The target is an SMI1 / KNR4 family protein from Bacillales: MKMERMHESLSIEDLERFEHSHSITIPREYRDFLLEYNGGYPNPSVYKISEKLGESIVNIFYGIGTMYDNLEKKFDLFDEIVEAGFMPIADDPSGNQICIGISKQYFGQVYHWAHCEETEEMENIYFLSNSFNDFLNCLYED

We start from this minibinder: LEEEYRLVRDAIENLEYQLEVAKRVLARAKGNPAKEALYRFFIEIIEAKLRAKRAEKAILEALMRQ

A model of the two together, with the target as the first chain:
């Protein structure tokens, strides 16, 4: 896996400030990814959701900072998934969210959230992998 | 105004990259009708978002000339 168009470097201080302000602990592998790349475009980028839903493309991983696709904005926009114990970390072209678990029950696990325009229950969450690095290793060539 | 302009330019660059990815994936999906339909749909979405952001950029440019 290769990251393209990485964002500006993220300091440990800024990452800790983000964690503190939102009262969260970012899972270690994703935390290390943010410190190294601070988001960007993965290559390869295709992932399978399920046999029923098929596949999608990772659009962009969000970063912390002043970039357009930033985690602070996404936490505001998708506060209901954050309250449910997941943080949005990337999207697909349709605006569905790739999330990583931040509550004890889901901690570090990666999910696809098939976000609907209607107010629906969290039943549109699909398990992708047990860890962030496993998720990255499952991305494949299109 | 200048910050908004920077952000809309960033958004356009992201969308242009996404469009290129989606077109590449579509090309590799030839012969699979379900995948072709999916990736054509993604391209339509990305192109619609691009049109909206380019219009926003043009408005900001006009305001900045004042």
């Amino acid at each position: 896996m290769k990251m393209e168009r990485m964002h500006e470097s993220l300091s440990i201080e800024d990452l800790e400030r983000f964690e503190h302000s939102h009262s969260i602990t970012i899972p270690r592998e994703y935390r290390d990814f943010l410190l190294e790349y601070n988001g960007g475009y993965p290559n390869p980028s295709v992932y399978k959701i399920s046999e029923k839903l098929g596949e999608s493309i990772v659009n962009i991983f969000y970063g912390i900072g002043t970039m357009y696709d930033n985690l602070e904005k996404k936490f505001d926009l998708f506060d209901e998934i954050v309250e449910a114990g997941f943080m949005p970390i990337a999207d697909d072209p349709s605006g569905n969210q790739i999330c990583i678990g931040i509550s004890k029950q889901y901690f570090g696990q990666v999910y696809h959230w098939a976000h609907c325009e209607e107010t629906e229950e969290m039943e549109n969450i699909y398990f992708l992998s047990n860890s962030f690095n496993d998720f990255l290793n499952c991305l494949y060539e299109d | 105004l200048e910050e908004e302009y920077r952000l809309v330019r960033d958004a356009i660059e992201n969308l242009e990259y996404q469009l290129e990815v989606a077109k590449r994936v579509l090309a590799r999906a030839k012969g699979n009708p379900a995948k072709e339909a999916l990736y054509r749909f993604f391209i339509e979405i990305i192109e619609a978002k691009l049109r909206a952001k380019r219009a926003e950029k043009a408005i900001l440019e006009a305001l900045m000339r004042q």

However plausible they seem, all the structures and binding effects here are computed, not measured.

Our first variant changes V to F at position 25, in the binder's first helix, and L to R at position 38, in its second. V25 rests against target V46 and I57, and L38 against target E55. Edited this way, the binder is predicted to bind more strongly, and this becomes the parent on which we build. The binder shifts: F25 adds target E55 and S56 to the valine's contacts, while R38 lies against target L53 and hydrogen-bonds to its backbone. The broader ring, the new bond or both may help.

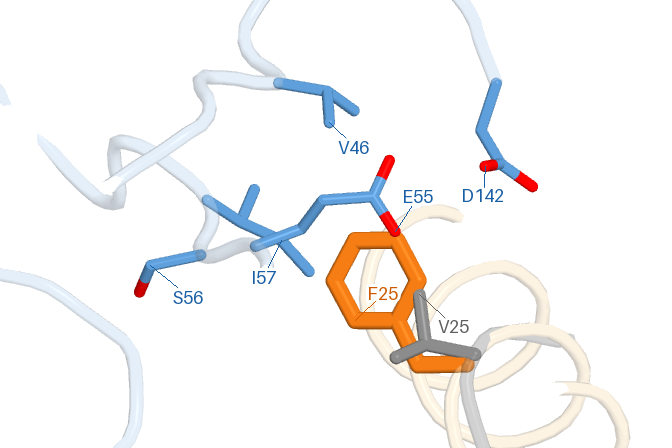
V to F at position 25 beside target V46, E55, S56 and I57, with the old side chain gray, the new one orange and target residues blue. Only one of the repeated predictions is pictured each time, with dashes for its possible hydrogen bonds; only those that persist from model to model count as bonds in the text.

Next come N to R at position 14 and F to W at position 25. N14 touches target Y41 and hydrogen-bonds to target N59, while F25 covers the patch we just saw. Introducing these substitutions sharply lowers predicted affinity. No reliable binding arrangement emerges, so contacts cannot tell us why, though tryptophan may be too bulky for that patch.

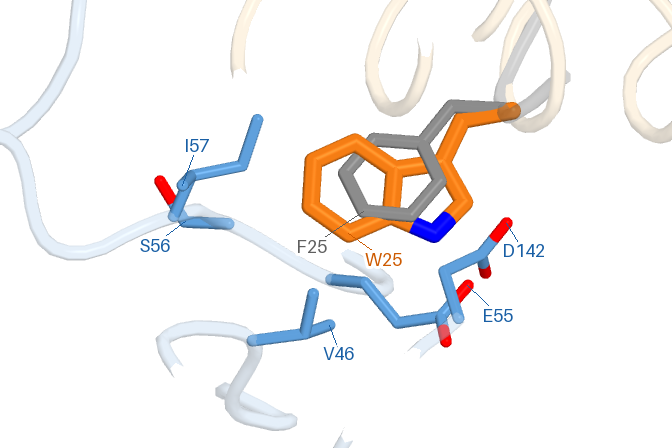
F to W at position 25, overlaid on the parent's pose near target V46 and I57.

Now take A to H at position 11 and Q to G at position 18, both in the first helix. A11 only grazes target Y41, whereas Q18 touches target I57 and hydrogen-bonds to target N59. In the prediction, this variant falls far behind the parent. Its placement is uncertain, but glycine removes a bonding side chain and could also loosen the helix.

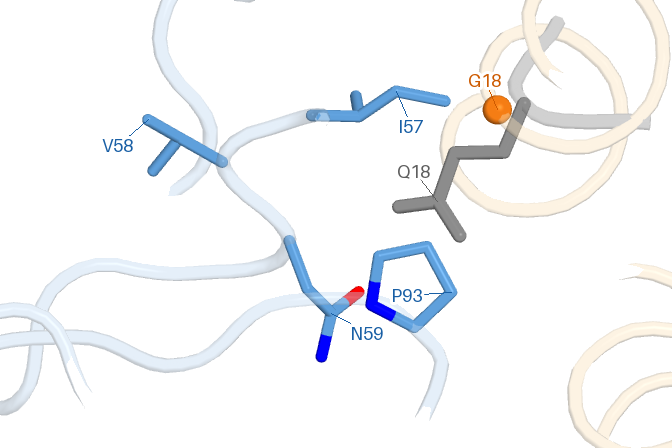
Q to G at position 18, overlaid on the parent's pose near target I57 and N59.

Suppose we return R to L at position 38 and change E to A at position 44. R38 holds the backbone of target L53, and E44 has no consistent partner. With these substitutions, the binder is expected to bind less strongly. It shifts, and leucine merely brushes target E55. The lost backbone bond is the likelier cause, since position 44 still makes no lasting contact.

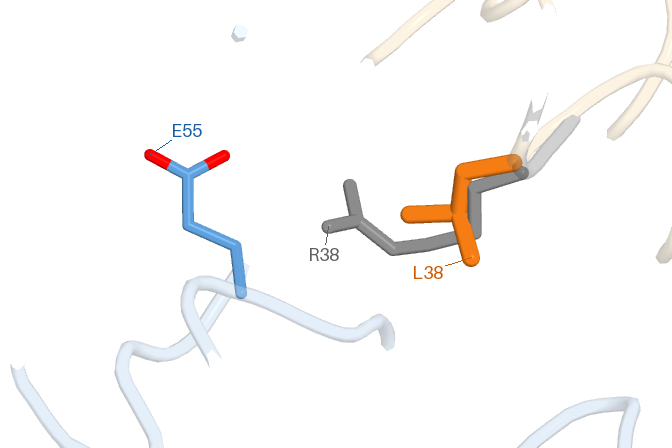
R to L at position 38, beside target E55.

Staying in the second helix, we have A to I at position 34 and I to M at position 45. A34 has no regular contact, and I45 just reaches target P93. Introducing the pair raises predicted affinity, and both are carried forward. I34 now rests on target K52, neighboring binder K35 meets target G54, and M45 skims target P93 and S94. Added packing plausibly helps, although we cannot divide the credit.

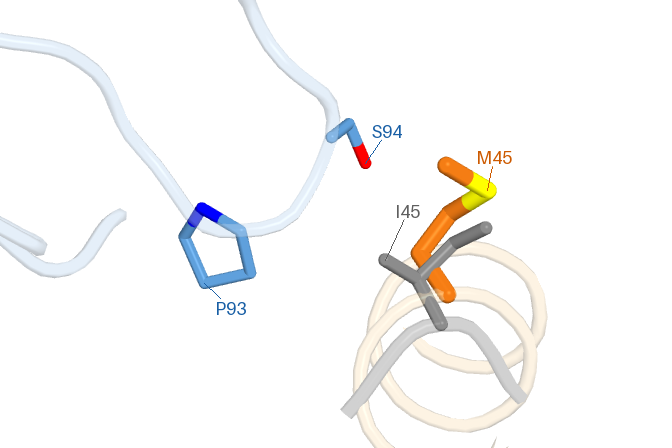
I to M at position 45, beside target P93 and S94.

Consider Q to D at position 18 with F to Y at position 25. Q18 hydrogen-bonds to target N59, and F25 covers the target patch around V46 and I57. The modelled variant badly underperforms the parent. Tyrosine hydrogen-bonds to target S45, but the binder moves, and neither its D18 nor its N14 bonds to target N59. Aspartate may be too short, or accommodating the hydroxyl may displace the helix.

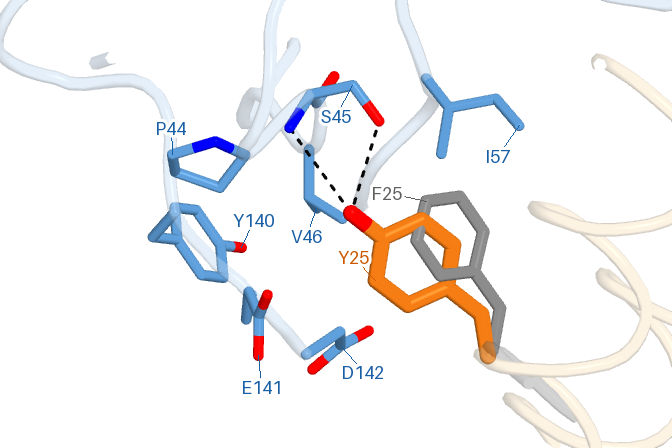
F to Y at position 25, among target S45, V46, I57, E141 and D142.

The next variant has R to H at position 28 and F to S at position 41. R28 forms a salt bridge with target D142, and F41 leans on target S94. If we make these substitutions, predicted binding is much weaker. There is no dependable complex to inspect, but giving up a charge pair on one helix and a ring on the other could be responsible.

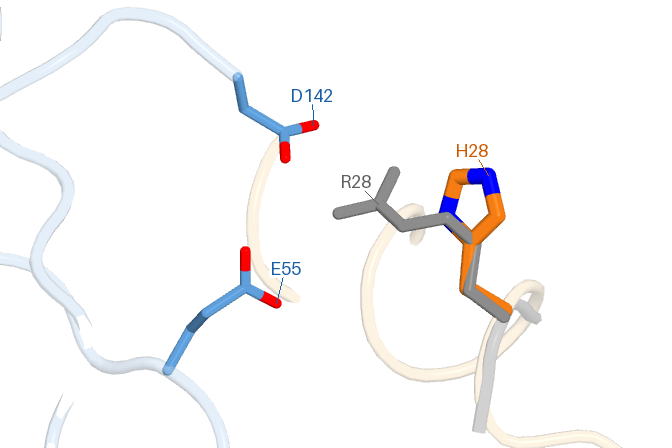
R to H at position 28, overlaid on the parent's pose near target E55 and D142.

What about Q to Y at position 18 and F to M at position 42? Q18 contacts target I57 and N59, while F42 sits against target S56, D92, P93 and S94. Introducing both leaves predicted affinity about the same, so the parent stays. Y18 bonds to target N59 and reaches target P93, but binder N14 loses its bonds to N59. M42 retains target S56 and P93. Gains and losses may cancel.

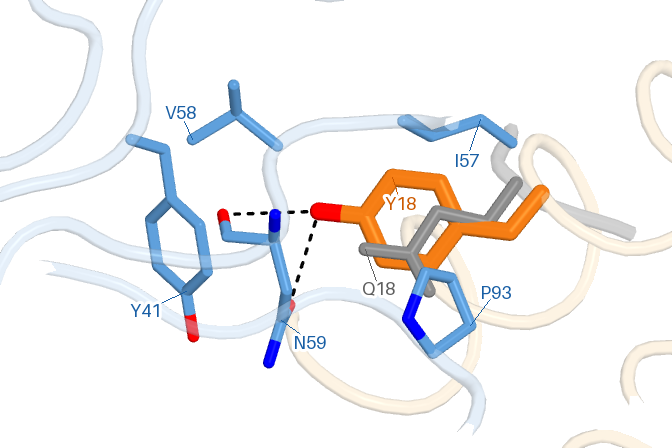
Q to Y at position 18, among target Y41, I57, N59 and P93.

Q to Y at position 18 appears again, now with N to D at position 32. Q18 has the same partners, and N32 sits in the binder's loop without a stable target contact. This variant is predicted to underperform the parent. Again Y18 bonds to target N59 while binder N14 lets go, and D32 finds no partner. The contacts do not clearly explain the different outcome.

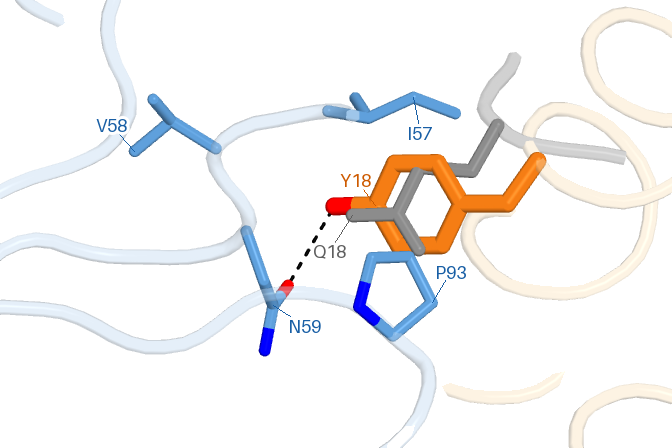
Q to Y at position 18, beside target I57, V58, N59 and P93.

Now we change V to I at position 21 and Y to Q at position 39. V21 touches target I57 and D142, and Y39 hydrogen-bonds to the backbone of target E55. So altered, the binder is expected to bind far less strongly. I21 scarcely meets target I57, Q39 has no steady partner, and binder I34 loses target K52. Both helices seem to fit less well, though either substitution could be responsible.

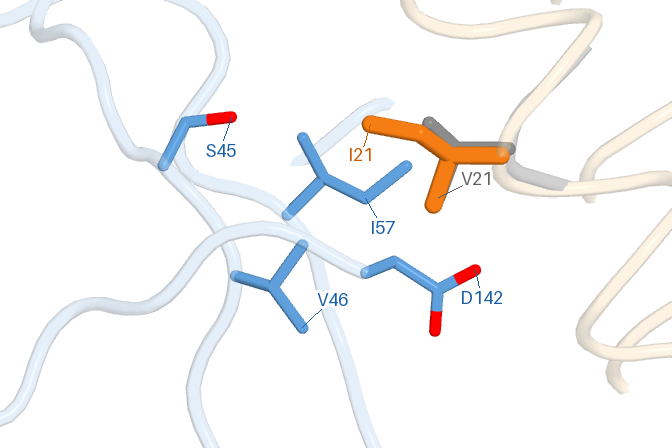
V to I at position 21, near target V46, I57 and D142.

Here are two familiar substitutions in a new pairing: N to R at position 14 and F to M at position 42. N14 contacts target Y41 and N59, and F42 spans target S56 and D92 through S94. Introducing them raises predicted affinity, giving us a new parent. R14 forms a salt bridge with target E4 and both lies against and hydrogen-bonds to target Y41. M42 keeps target S56 and P93, while binder M45 settles onto target S94. The salt bridge is an appealing explanation, but neither substitution is tested alone. Tryptophan now looks the likelier problem in the earlier variant with R14.

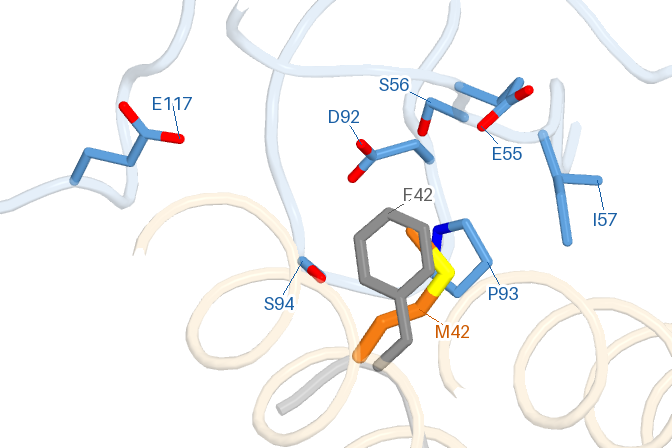
F to M at position 42, among target S56, D92, P93 and S94.

From there, take F to Q at position 41 and M to N at position 42. F41 rests on target S94, and M42 on target S56 and P93. The computed result is worse than the parent's. Q41 still touches target S94 and N42 hydrogen-bonds to it, but methionine's packing disappears, as does a salt bridge between binder R38 and target E117. Polar bonds apparently do not make up for those losses.

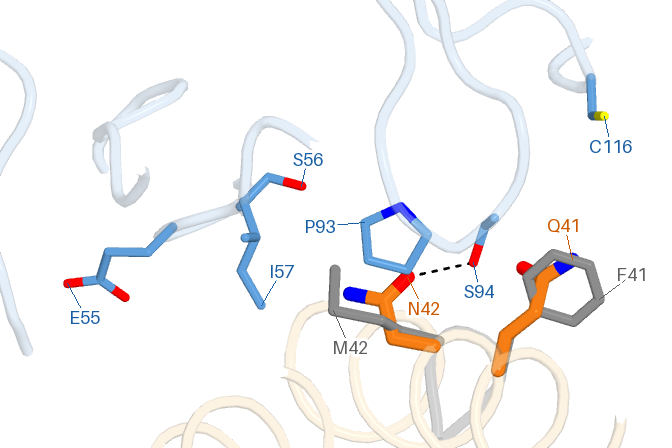
F to Q at position 41 and M to N at position 42, near target S56, P93 and S94.

Next are F to L at position 25 and Y to K at position 39. F25 spreads across target V46, E55, S56, I57 and D142, while Y39 hydrogen-bonds to target E55. With these changes, the binder is predicted to bind less strongly. L25 keeps only target E55 and I57. K39 bonds to the backbone of target L53 and E55, but binder R38 loses those same bonds. Reduced coverage and competition between neighbors could both contribute.

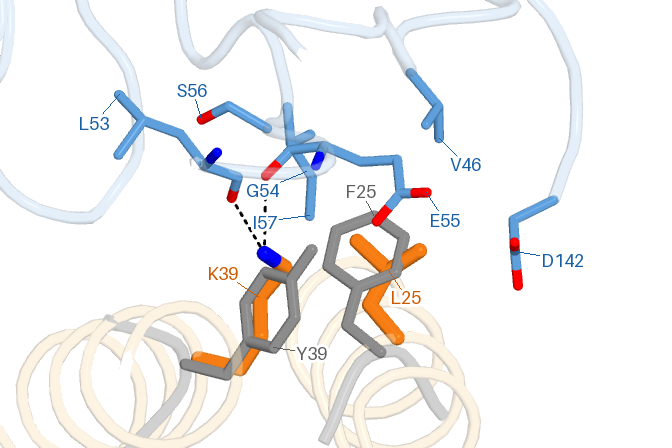
F to L at position 25 and Y to K at position 39, near target V46, L53, E55 and I57.

Another variant combines F to Q at position 25 with R to E at position 38. F25 covers its usual patch, and R38 engages the target's L53 and E55 backbone and E117 side chain. Introducing this pair greatly lowers predicted affinity. Q25 only skims the patch, and E38, though still touching target L53, puts a negative charge near target E117. Poorer packing and repulsion probably compound each other.

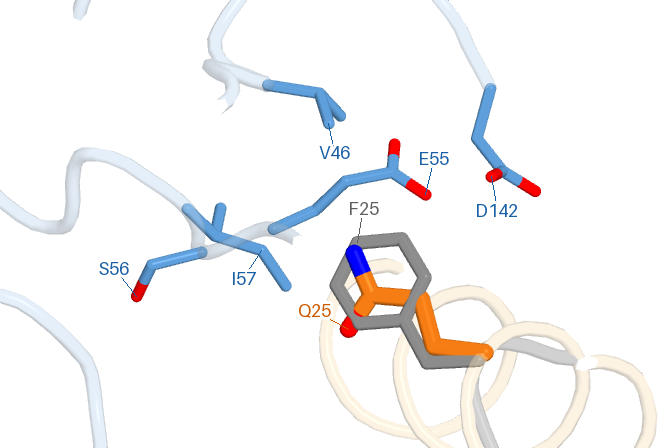
F to Q at position 25, among target V46, E55, S56, I57 and D142.

Now consider L to V at position 7 and K to A at position 49. L7 has no persistent contact in this parent, while K49 hydrogen-bonds to the backbone of target P93. The modelled variant performs like the parent, which we keep. Neither new residue engages the target steadily. The lysine's bond seems dispensable, perhaps because water serves about as well as a partner.

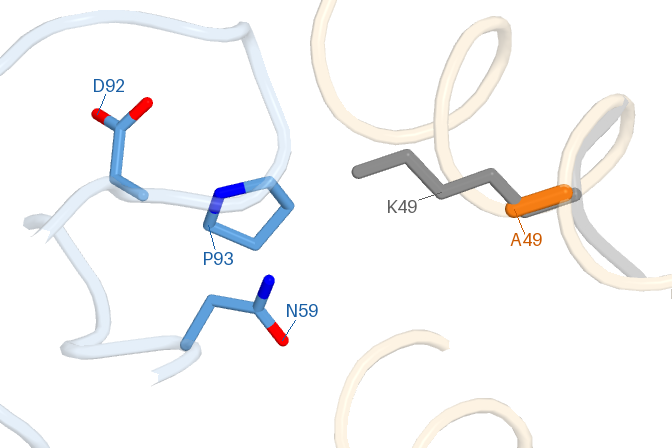
K to A at position 49, near target N59, D92 and P93.

We turn to D to E at position 10 and Y to T at position 39. D10 lacks a regular partner, and Y39 bonds to both backbone and side chain of target E55. Edited this way, the binder is expected to bind about as strongly, and the parent stays. E10 approaches the like-charged target E4, and T39 loses tyrosine's bonds. Those bonds appear nonessential, which casts some suspicion on I21 in the earlier variant with Q39.

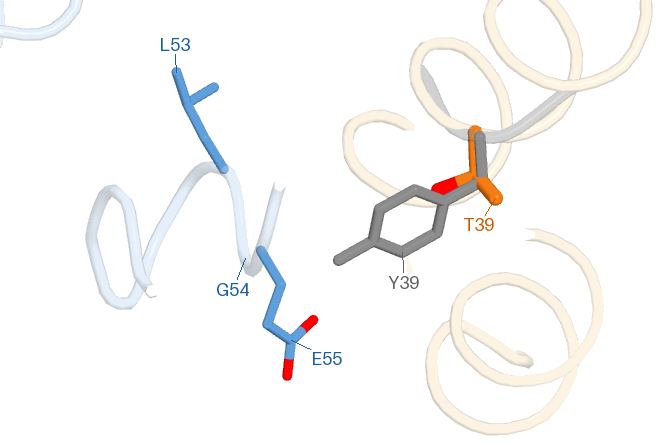
Y to T at position 39, beside target L53, G54 and E55.

Take F to L at position 41 and M to K at position 42, where the parent touches target S94, S56 and P93. Introducing these substitutions lowers predicted affinity by a wide margin. L41 only brushes target S94 and C116, while K42 hydrogen-bonds to target S56 and S94 and forms a salt bridge with target D92. Those bonds may not repay the cost of stripping water from lysine and losing nonpolar packing.

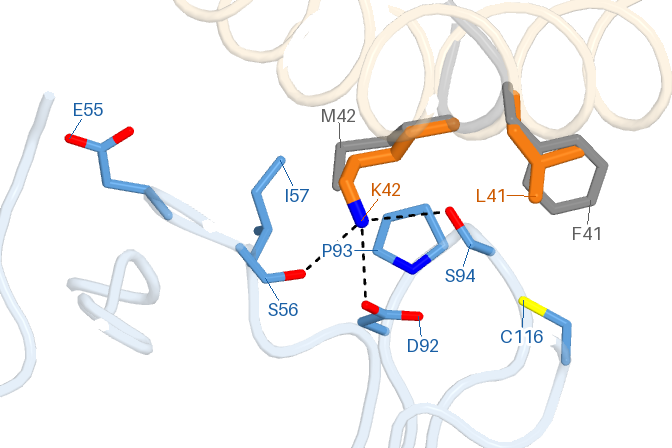
F to L at position 41 and M to K at position 42, near target S56, D92, S94 and C116.

Then we have R to D at position 24 and R to V at position 38. R24 pairs with target D142, while R38 pairs with target E117 and holds the target backbone. In the prediction, this variant trails far behind the parent. No trustworthy placement emerges, but losing both arginines, and putting an acid where one faced an acid, plausibly spoils the charge match.

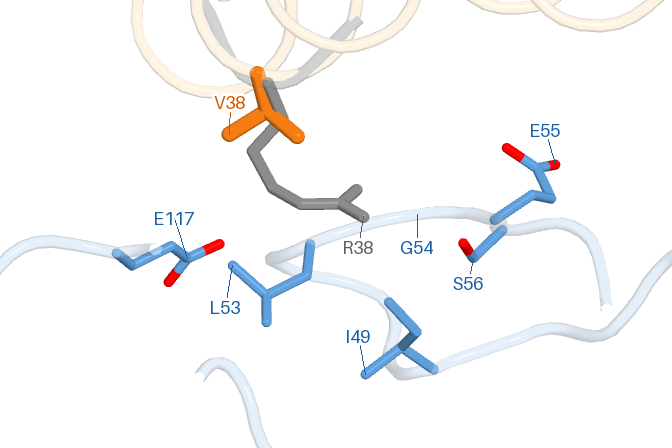
R to V at position 38, overlaid on the parent's pose near target L53, E55 and E117.

The best design therefore carries R14, F25, I34, R38, M42 and M45. It is predicted to bind far better than the starting design, with a confidently modelled interface.

Here is its sequence: LEEEYRLVRDAIERLEYQLEVAKRFLARAKGNPIKEARYRFMIEMIEAKLRAKRAEKAILEALMRQ

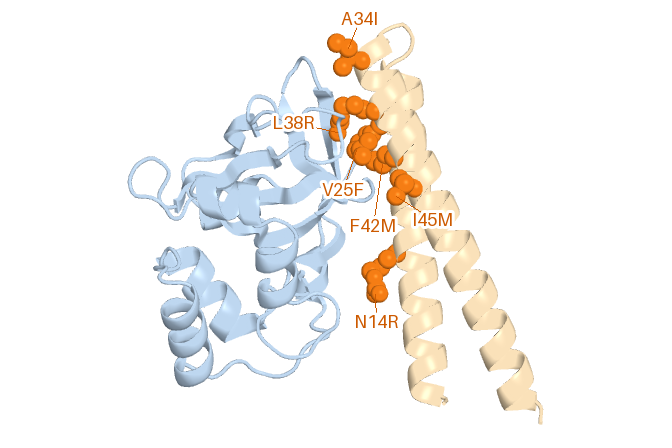
The final complex, with the target pale blue, the binder pale orange and side chains that differ from the start as orange spheres.

So what does this target want? The predictions favor nonpolar packing flanked by positive charge, though paired substitutions leave individual contributions uncertain. On the binder's first helix, that means phenylalanine at 25 over target V46 and I57, with valine at 21 alongside and glutamine at 18 bonding to target N59. Arginines at 14, 24 and 28 meet the target's acidic E4 and D142.

On the second helix, they favor arginine at 38, reaching both the target backbone and E117, and isoleucine at 34 against target K52. Phenylalanine at 41 and methionines at 42 and 45 cover the target's S56, P93 and S94. The hydrogen bonds from binder positions 39 and 49 seem more negotiable.

The predictions argue against acids at 24 or 38, glycine or aspartate at 18, polar replacements at 41 and 42, and every alternative to phenylalanine tried at 25. Above all, they caution against giving up good packing for an extra hydrogen bond.